Engineer: The target is a peptidase A2 domain-containing protein from the Terrabacteria group: MPRLPLTLILGDQSVEVIGLLDTGAAVSVLPYPVGLALGAVWEEQTKVVPLVGSLGQFEARALVVLASHPQITPNEAVRLVFAWTQLETAPIIFGQMNFFLEFDVCFYRSQSMFDVRLKDGG

The starting nanobody, numbered sequentially, is: EVQLQASGGGLVQPGGSLRLSCAASGIISRFNLMSWYRQAPGKQREVVATILSNGRTKYQDSVEGRFTISRDMAKNTVYLQMNSLKPEDTAVYFCNAKRFEGYVHDYWGQGTQVTVSS

Co-folded model of the target and the binder:
Amino acid sequence: MPRLPLTLILGDQSVEVIGLLDTGAAVSVLPYPVGLALGAVWEEQTKVVPLVGSLGQFEARALVVLASHPQITPNEAVRLVFAWTQLETAPIIFGQMNFFLEFDVCFYRSQSMFDVRLKDGG
Amino acid sequence: EVQLQASGGGLVQPGGSLRLSCAASGIISRFNLMSWYRQAPGKQREVVATILSNGRTKYQDSVEGRFTISRDMAKNTVYLQMNSLKPEDTAVYFCNAKRFEGYVHDYWGQGTQVTVSS
């Protein structure tokens, strides 16, 4: 599964993560410790996000962060929404809502490569 | 594989001080955060202090003002300075590092015993 480094930013705190690009995931997912490292407070997030499969056994809440990458977003950070799950062993997933709404991704399987670009808002 | 080695524990009287060290065999800048945990007999392991990659620190309420987490990037070492020690601080202390790469990866050191007793 393709992996992408991003800097996630919440308030004055930031962490670098390497997330899994998953075109089959309806939502982006953030494990509990990552949100804590960003300074997120569980009780302050009020919008519940239902997850499916093995992740659905744990509550998840919407967490809005900024994301940046030196090549993909050189001039601005992009707002991303994660399902912040209480499951500590959850994967870090960049999924359809909303990573693939903000970015175009091209996969080059013969070269074992992929390309990510910020969508042009026009 | 990065290995963590905690040291500096011992026997100390109430009100005393100890400094714990956690030496890493690799470069600590690759971790998103490093923490000290403790576990008293019969209790669950609990986080005591955390230092984030940007240098920001967090503390358990019961130790704030008495304990200080710090790091030396050149020596790849994280420290816990423990002042004004109380009998309630008696525990095995463990260092932990986390890396956010696909999943949350935990790296644990062996514990070092701290005993606060008159």

Analyst: Every structure and outcome here is computed, and no affinity is measured.

Engineer: What do the binder substitutions R56→S/F100→Y do?

Analyst: The modelled interaction gets much weaker. R56 in CDR2 forms a salt bridge with target D12, and F100 in CDR3 sits against target V15, V17, V34 and A37. Serine removes the charge and tyrosine adds a hydroxyl at a hydrophobic patch, but with no reliable pose, either could be responsible.

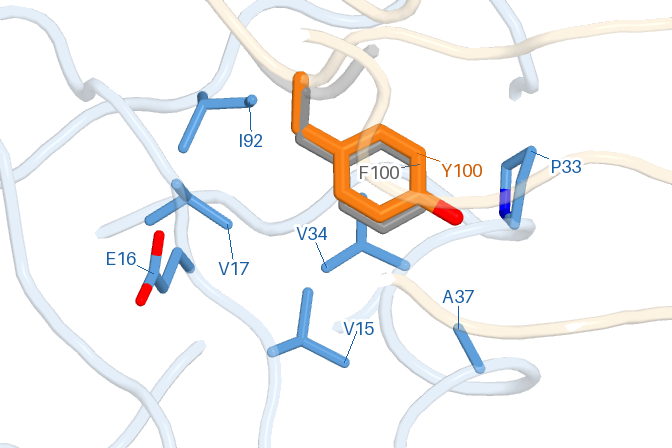
F100→Y near target V15, V17, V34 and A37, with the old side chain gray, the new orange and target residues blue. Only one of the repeated predictions is pictured each time, with dashes for its possible hydrogen bonds; only those that persist from model to model count as bonds in the text.

Engineer: How about L52→R/F100→V?

Analyst: That is predicted to diminish binding. In CDR2, leucine 52 only grazes the target, whereas arginine hydrogen-bonds to the target backbone at L36, G39 and A40. Valine loses phenylalanine's contacts with target V17 and I18. The binder shifts, giving up the salt bridge to target D12 and two other hydrogen bonds, which may outweigh the gains.

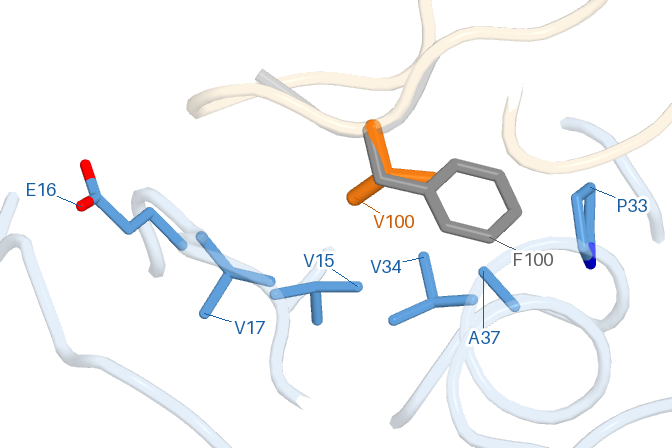
F100→V near target V15, V34 and A37, with the old binder overlaid on the new pose.

Engineer: And L52→V/K58→I?

Analyst: Predicted binding is essentially unchanged. Position 52 remains peripheral, and isoleucine in CDR2 cannot keep lysine's hydrogen bond to the target's L36 backbone. The bridge to target D12 also goes, but new hydrogen bonds from binder N54 and R56 to target Q13 may compensate.

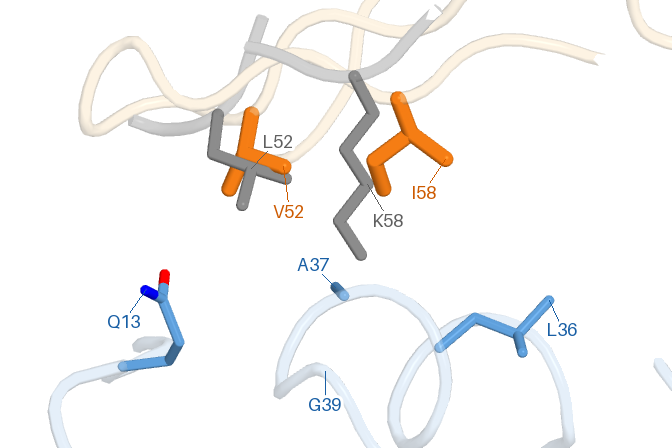
L52→V/K58→I near target Q13, L36 and A37.

Engineer: What happens with R56→K/F100→V?

Analyst: This is expected to be a stronger binder, and it becomes the parent sequence. K56 has no stable contact, both salt bridges to target D12 and R3 disappear, and V100 keeps only target V15 and V34. However, the binder shifts so that CDR1 meets the target helix, N32 against A37 and L33 against P33 and L36. Both variants with F100→V shift this way, suggesting the smaller side chain permits it, though it is never changed alone.

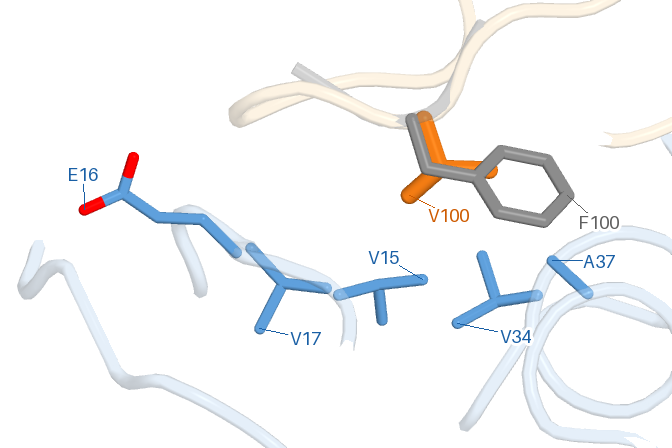
F100→V near target V15, V17 and V34, with the old binder overlaid on the new pose.

Engineer: From that parent sequence, what about K58→R/K98→W?

Analyst: Predicted binding diminishes sharply, leaving no dependable pose. Binder K58 now lies against target L36 and pairs with target E43, while K98 in CDR3 rests on target P33. Arginine keeps the charge, so bulky tryptophan is the likelier culprit, though unproven.

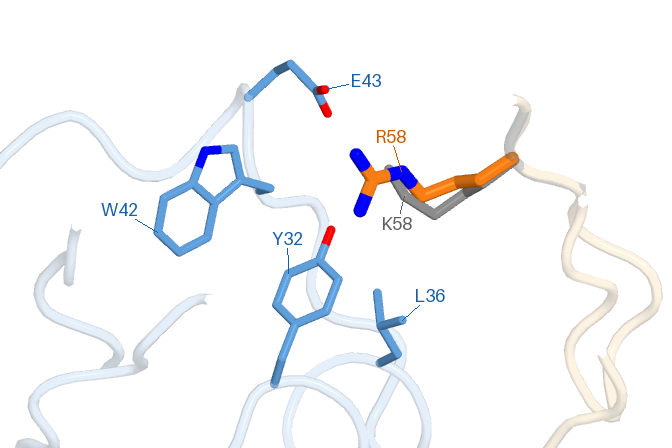
K58→R overlaid on the parent's pose, near target L36 and E43.

Engineer: How does V100→W/G102→L fare?

Analyst: It is expected to be a far weaker binder. Binder V100 fits against target V15 and V34, and G102 makes backbone hydrogen bonds with target E16 and I18. Enlarging both may crowd CDR3, but no trustworthy pose emerges to show it.

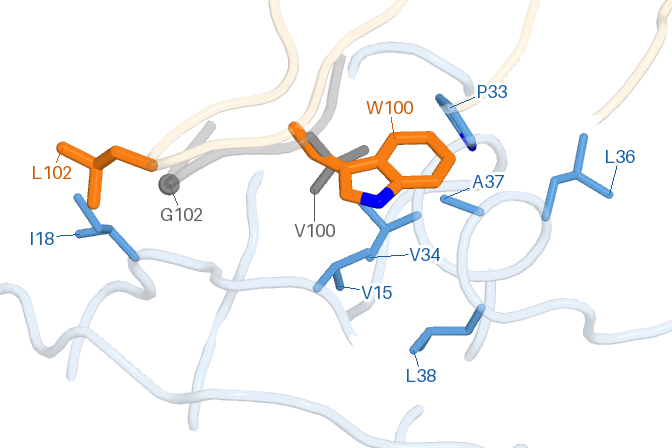
V100→W/G102→L overlaid on the parent's pose, near target V15, I18 and V34.

Engineer: And S53→N/K98→L?

Analyst: The modelled interaction gets much weaker, with the binder's placement uncertain. S53 in CDR2 only brushes target Q13. Branched, uncharged leucine may be a poor replacement for flexible K98 against target P33, although asparagine could contribute.

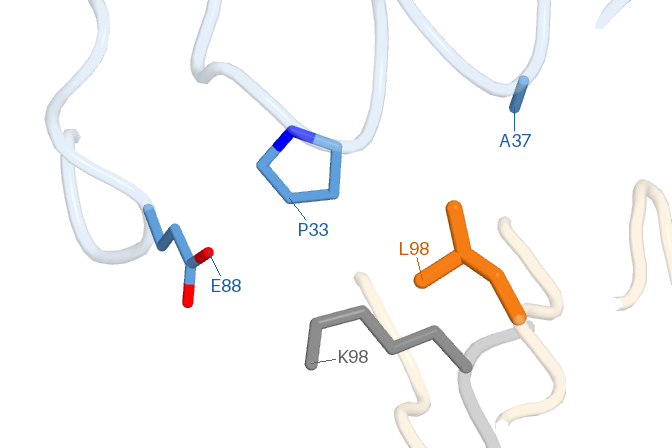
K98→L near target P33, A37 and E88.

Engineer: What does L33→V/Y103→L do?

Analyst: It is predicted to diminish binding greatly. Shorter valine keeps target L36 and gains A37 but loses P33. In CDR3, leucine lacks tyrosine's hydrogen bond to target R3 and scarcely reaches I18. Two anchors seem to loosen together.

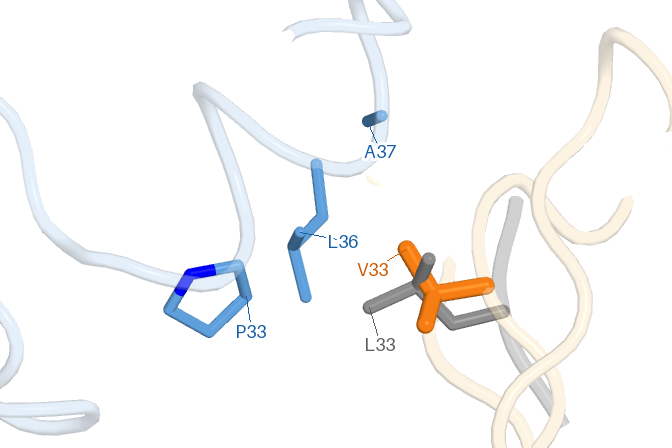
L33→V near target P33, L36 and A37.

Engineer: What about N32→Y/V104→M?

Analyst: That is expected to be a much weaker binder, with no convincing pose. N32 and CDR3's V104 lie against target A37 and P33 respectively, where larger side chains may not fit.

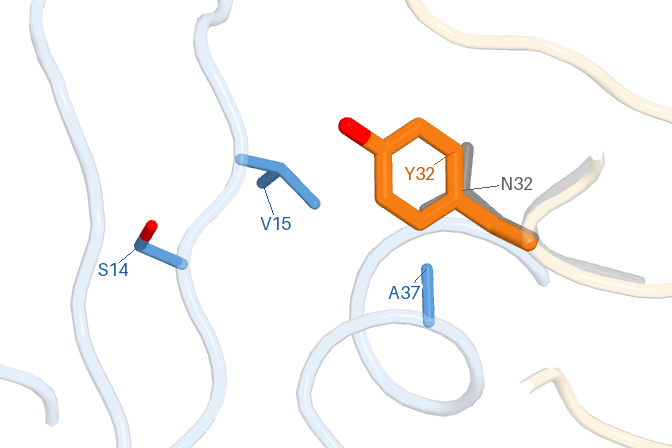
N32→Y overlaid on the parent's pose, near target V15 and A37.

Engineer: And N32→W/V104→Y at the same positions?

Analyst: Again the modelled interaction gets far weaker and no clear pose forms. Two aromatic rings replace compact side chains beside the target helix, consistent with limited room at one or both sites.

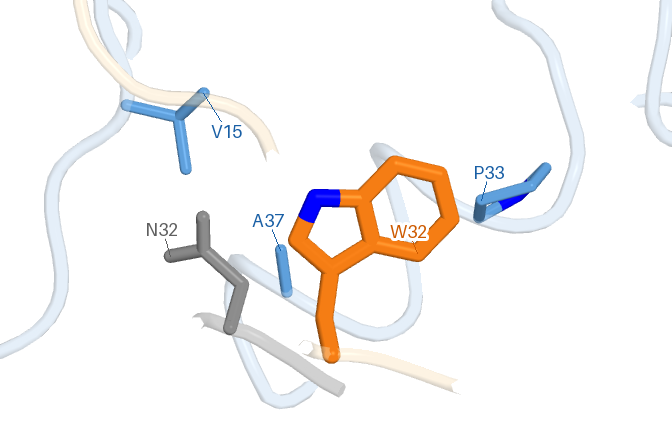
N32→W near target V15, P33 and A37.

Engineer: How does L52→T/K58→V compare?

Analyst: It is predicted to boost binding and becomes the parent sequence. Threonine, like leucine, just skims target L36. Valine surrenders the salt bridge to target E43 and lightly touches Y32 and L36. Binder K56 gains a hydrogen bond to the target's G39 backbone, so the smaller side chains may let CDR2 settle better.

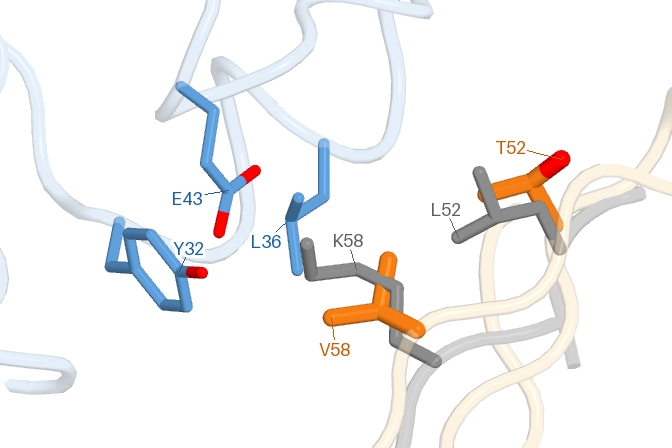
L52→T/K58→V near target Y32, L36 and E43.

Engineer: What follows from N54→S/V100→F?

Analyst: The modelled interaction gets much weaker. CDR2's position 54 stays marginal. Phenylalanine regains target V17, A37 and the I18 backbone, and binder E101 pairs with target R3 again. But the pose shifts and CDR1 loses its packing on the helix, which appears to matter more.

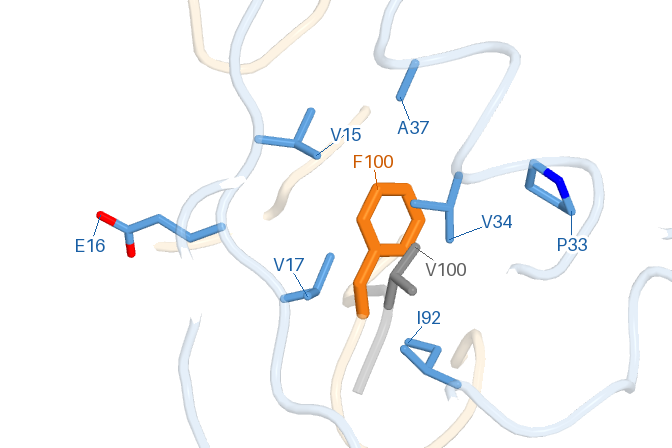
V100→F near target V15, V17, V34 and A37, with the old binder overlaid on the new pose.

Engineer: And L33→H/T50→S?

Analyst: This is expected to be a far weaker binder, without a reliable pose. T50 in CDR2 hardly meets target L36, so I suspect the more polar histidine, which replaces leucine against hydrophobic target P33 and L36.

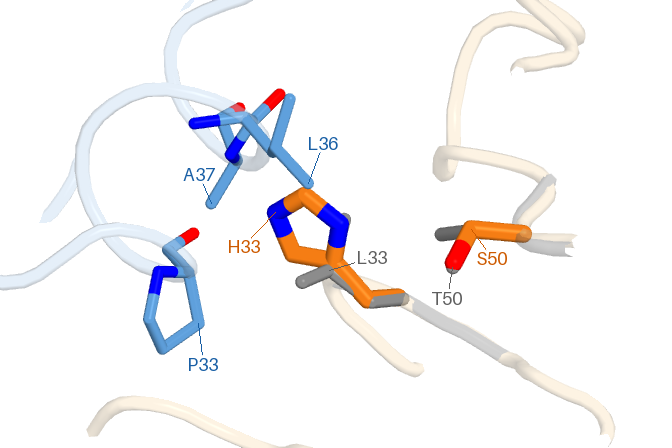
L33→H/T50→S overlaid on the parent's pose, near target P33 and L36.

Engineer: What about L33→N/G102→S?

Analyst: Predicted binding diminishes steeply, and the pose is unresolved. Asparagine brings an amide to the same hydrophobic surface, while serine might disturb the backbone pairing with target E16 and I18. Their effects cannot be separated.

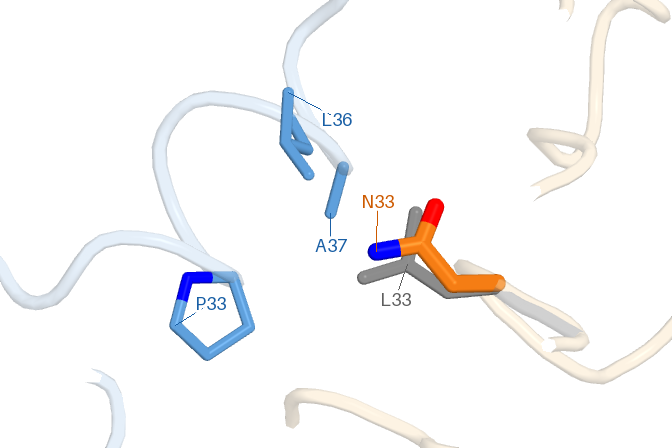
L33→N overlaid on the parent's pose, near target P33, L36 and A37.

Engineer: How does V58→A/Y103→G do?

Analyst: The modelled interaction gets much weaker. Neither new residue holds a contact. V58 offers only light touches, so losing Y103's hydrogen bond to target R3 and its packing on I18 probably costs more.

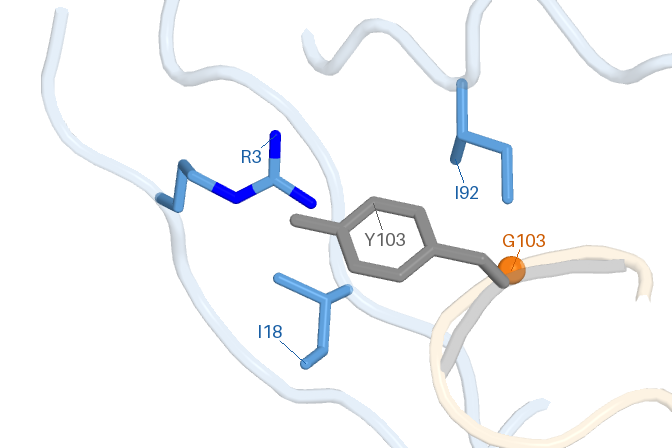
Y103→G near target R3, I18 and I92.

Engineer: And E101→R/G102→H?

Analyst: That is expected to be a weaker binder. CDR3's position 101 only grazes target E16 with either charge. Histidine preserves both of glycine's backbone hydrogen bonds and adds packing on target I18, so the contacts do not explain the decline.

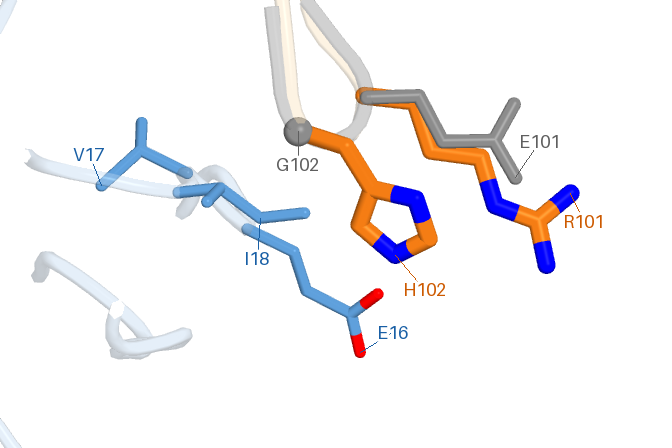
E101→R/G102→H near target E16, V17 and I18.

Engineer: What does L33→V/V100→T do?

Analyst: It is predicted to diminish binding severely, with no credible pose. Valine shortens the side chain facing target P33 and L36. Threonine resembles valine in shape but brings a hydroxyl to target V15 and V34, so both hydrophobic contacts may suffer.

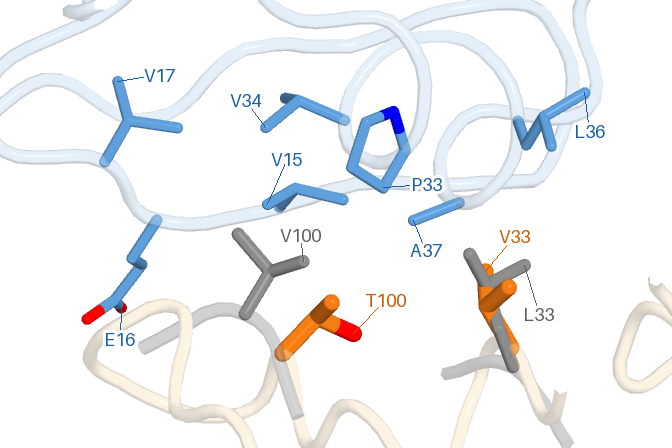
L33→V/V100→T near target V15, P33, V34 and L36.

Engineer: Which design is best overall?

Analyst: The one carrying L52→T/R56→K/K58→V/F100→V, expected to be a much stronger binder than the start, with a confidently modelled interface: EVQLQASGGGLVQPGGSLRLSCAASGIISRFNLMSWYRQAPGKQREVVATITSNGKTVYQDSVEGRFTISRDMAKNTVYLQMNSLKPEDTAVYFCNAKRVEGYVHDYWGQGTQVTVSS

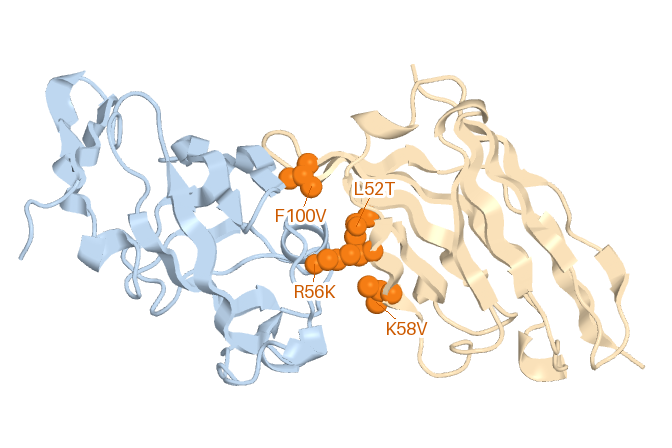
The final complex, with the target pale blue, the binder pale orange and side chains differing from the start as orange spheres.

Engineer: What does this target want from a binder?

Analyst: The predictions favor close packing on its helix: leucine at binder 33 against target P33 and L36, compact N32 against target A37, and K98 and V104 against target P33. At binder 100 they favor valine, small and hydrophobic, against target V15 and V34.

Along the target's strand, they favor glycine at binder 102, pairing with the E16 and I18 backbone, and tyrosine at 103, reaching target R3 and I18. In CDR2, modest side chains at 52 and 58 accompany hydrogen bonds from K56 to target G39 and from S53 to target Q13. Framework Y37 adds another to target E88.

The predictions disfavor bulk at binder 32, 100 and 104, shorter or polar residues at 33, and replacing K98 or Y103, while salt bridges to target D12 and E43 appear dispensable. Because every round pairs two substitutions, each single-position preference remains an inference.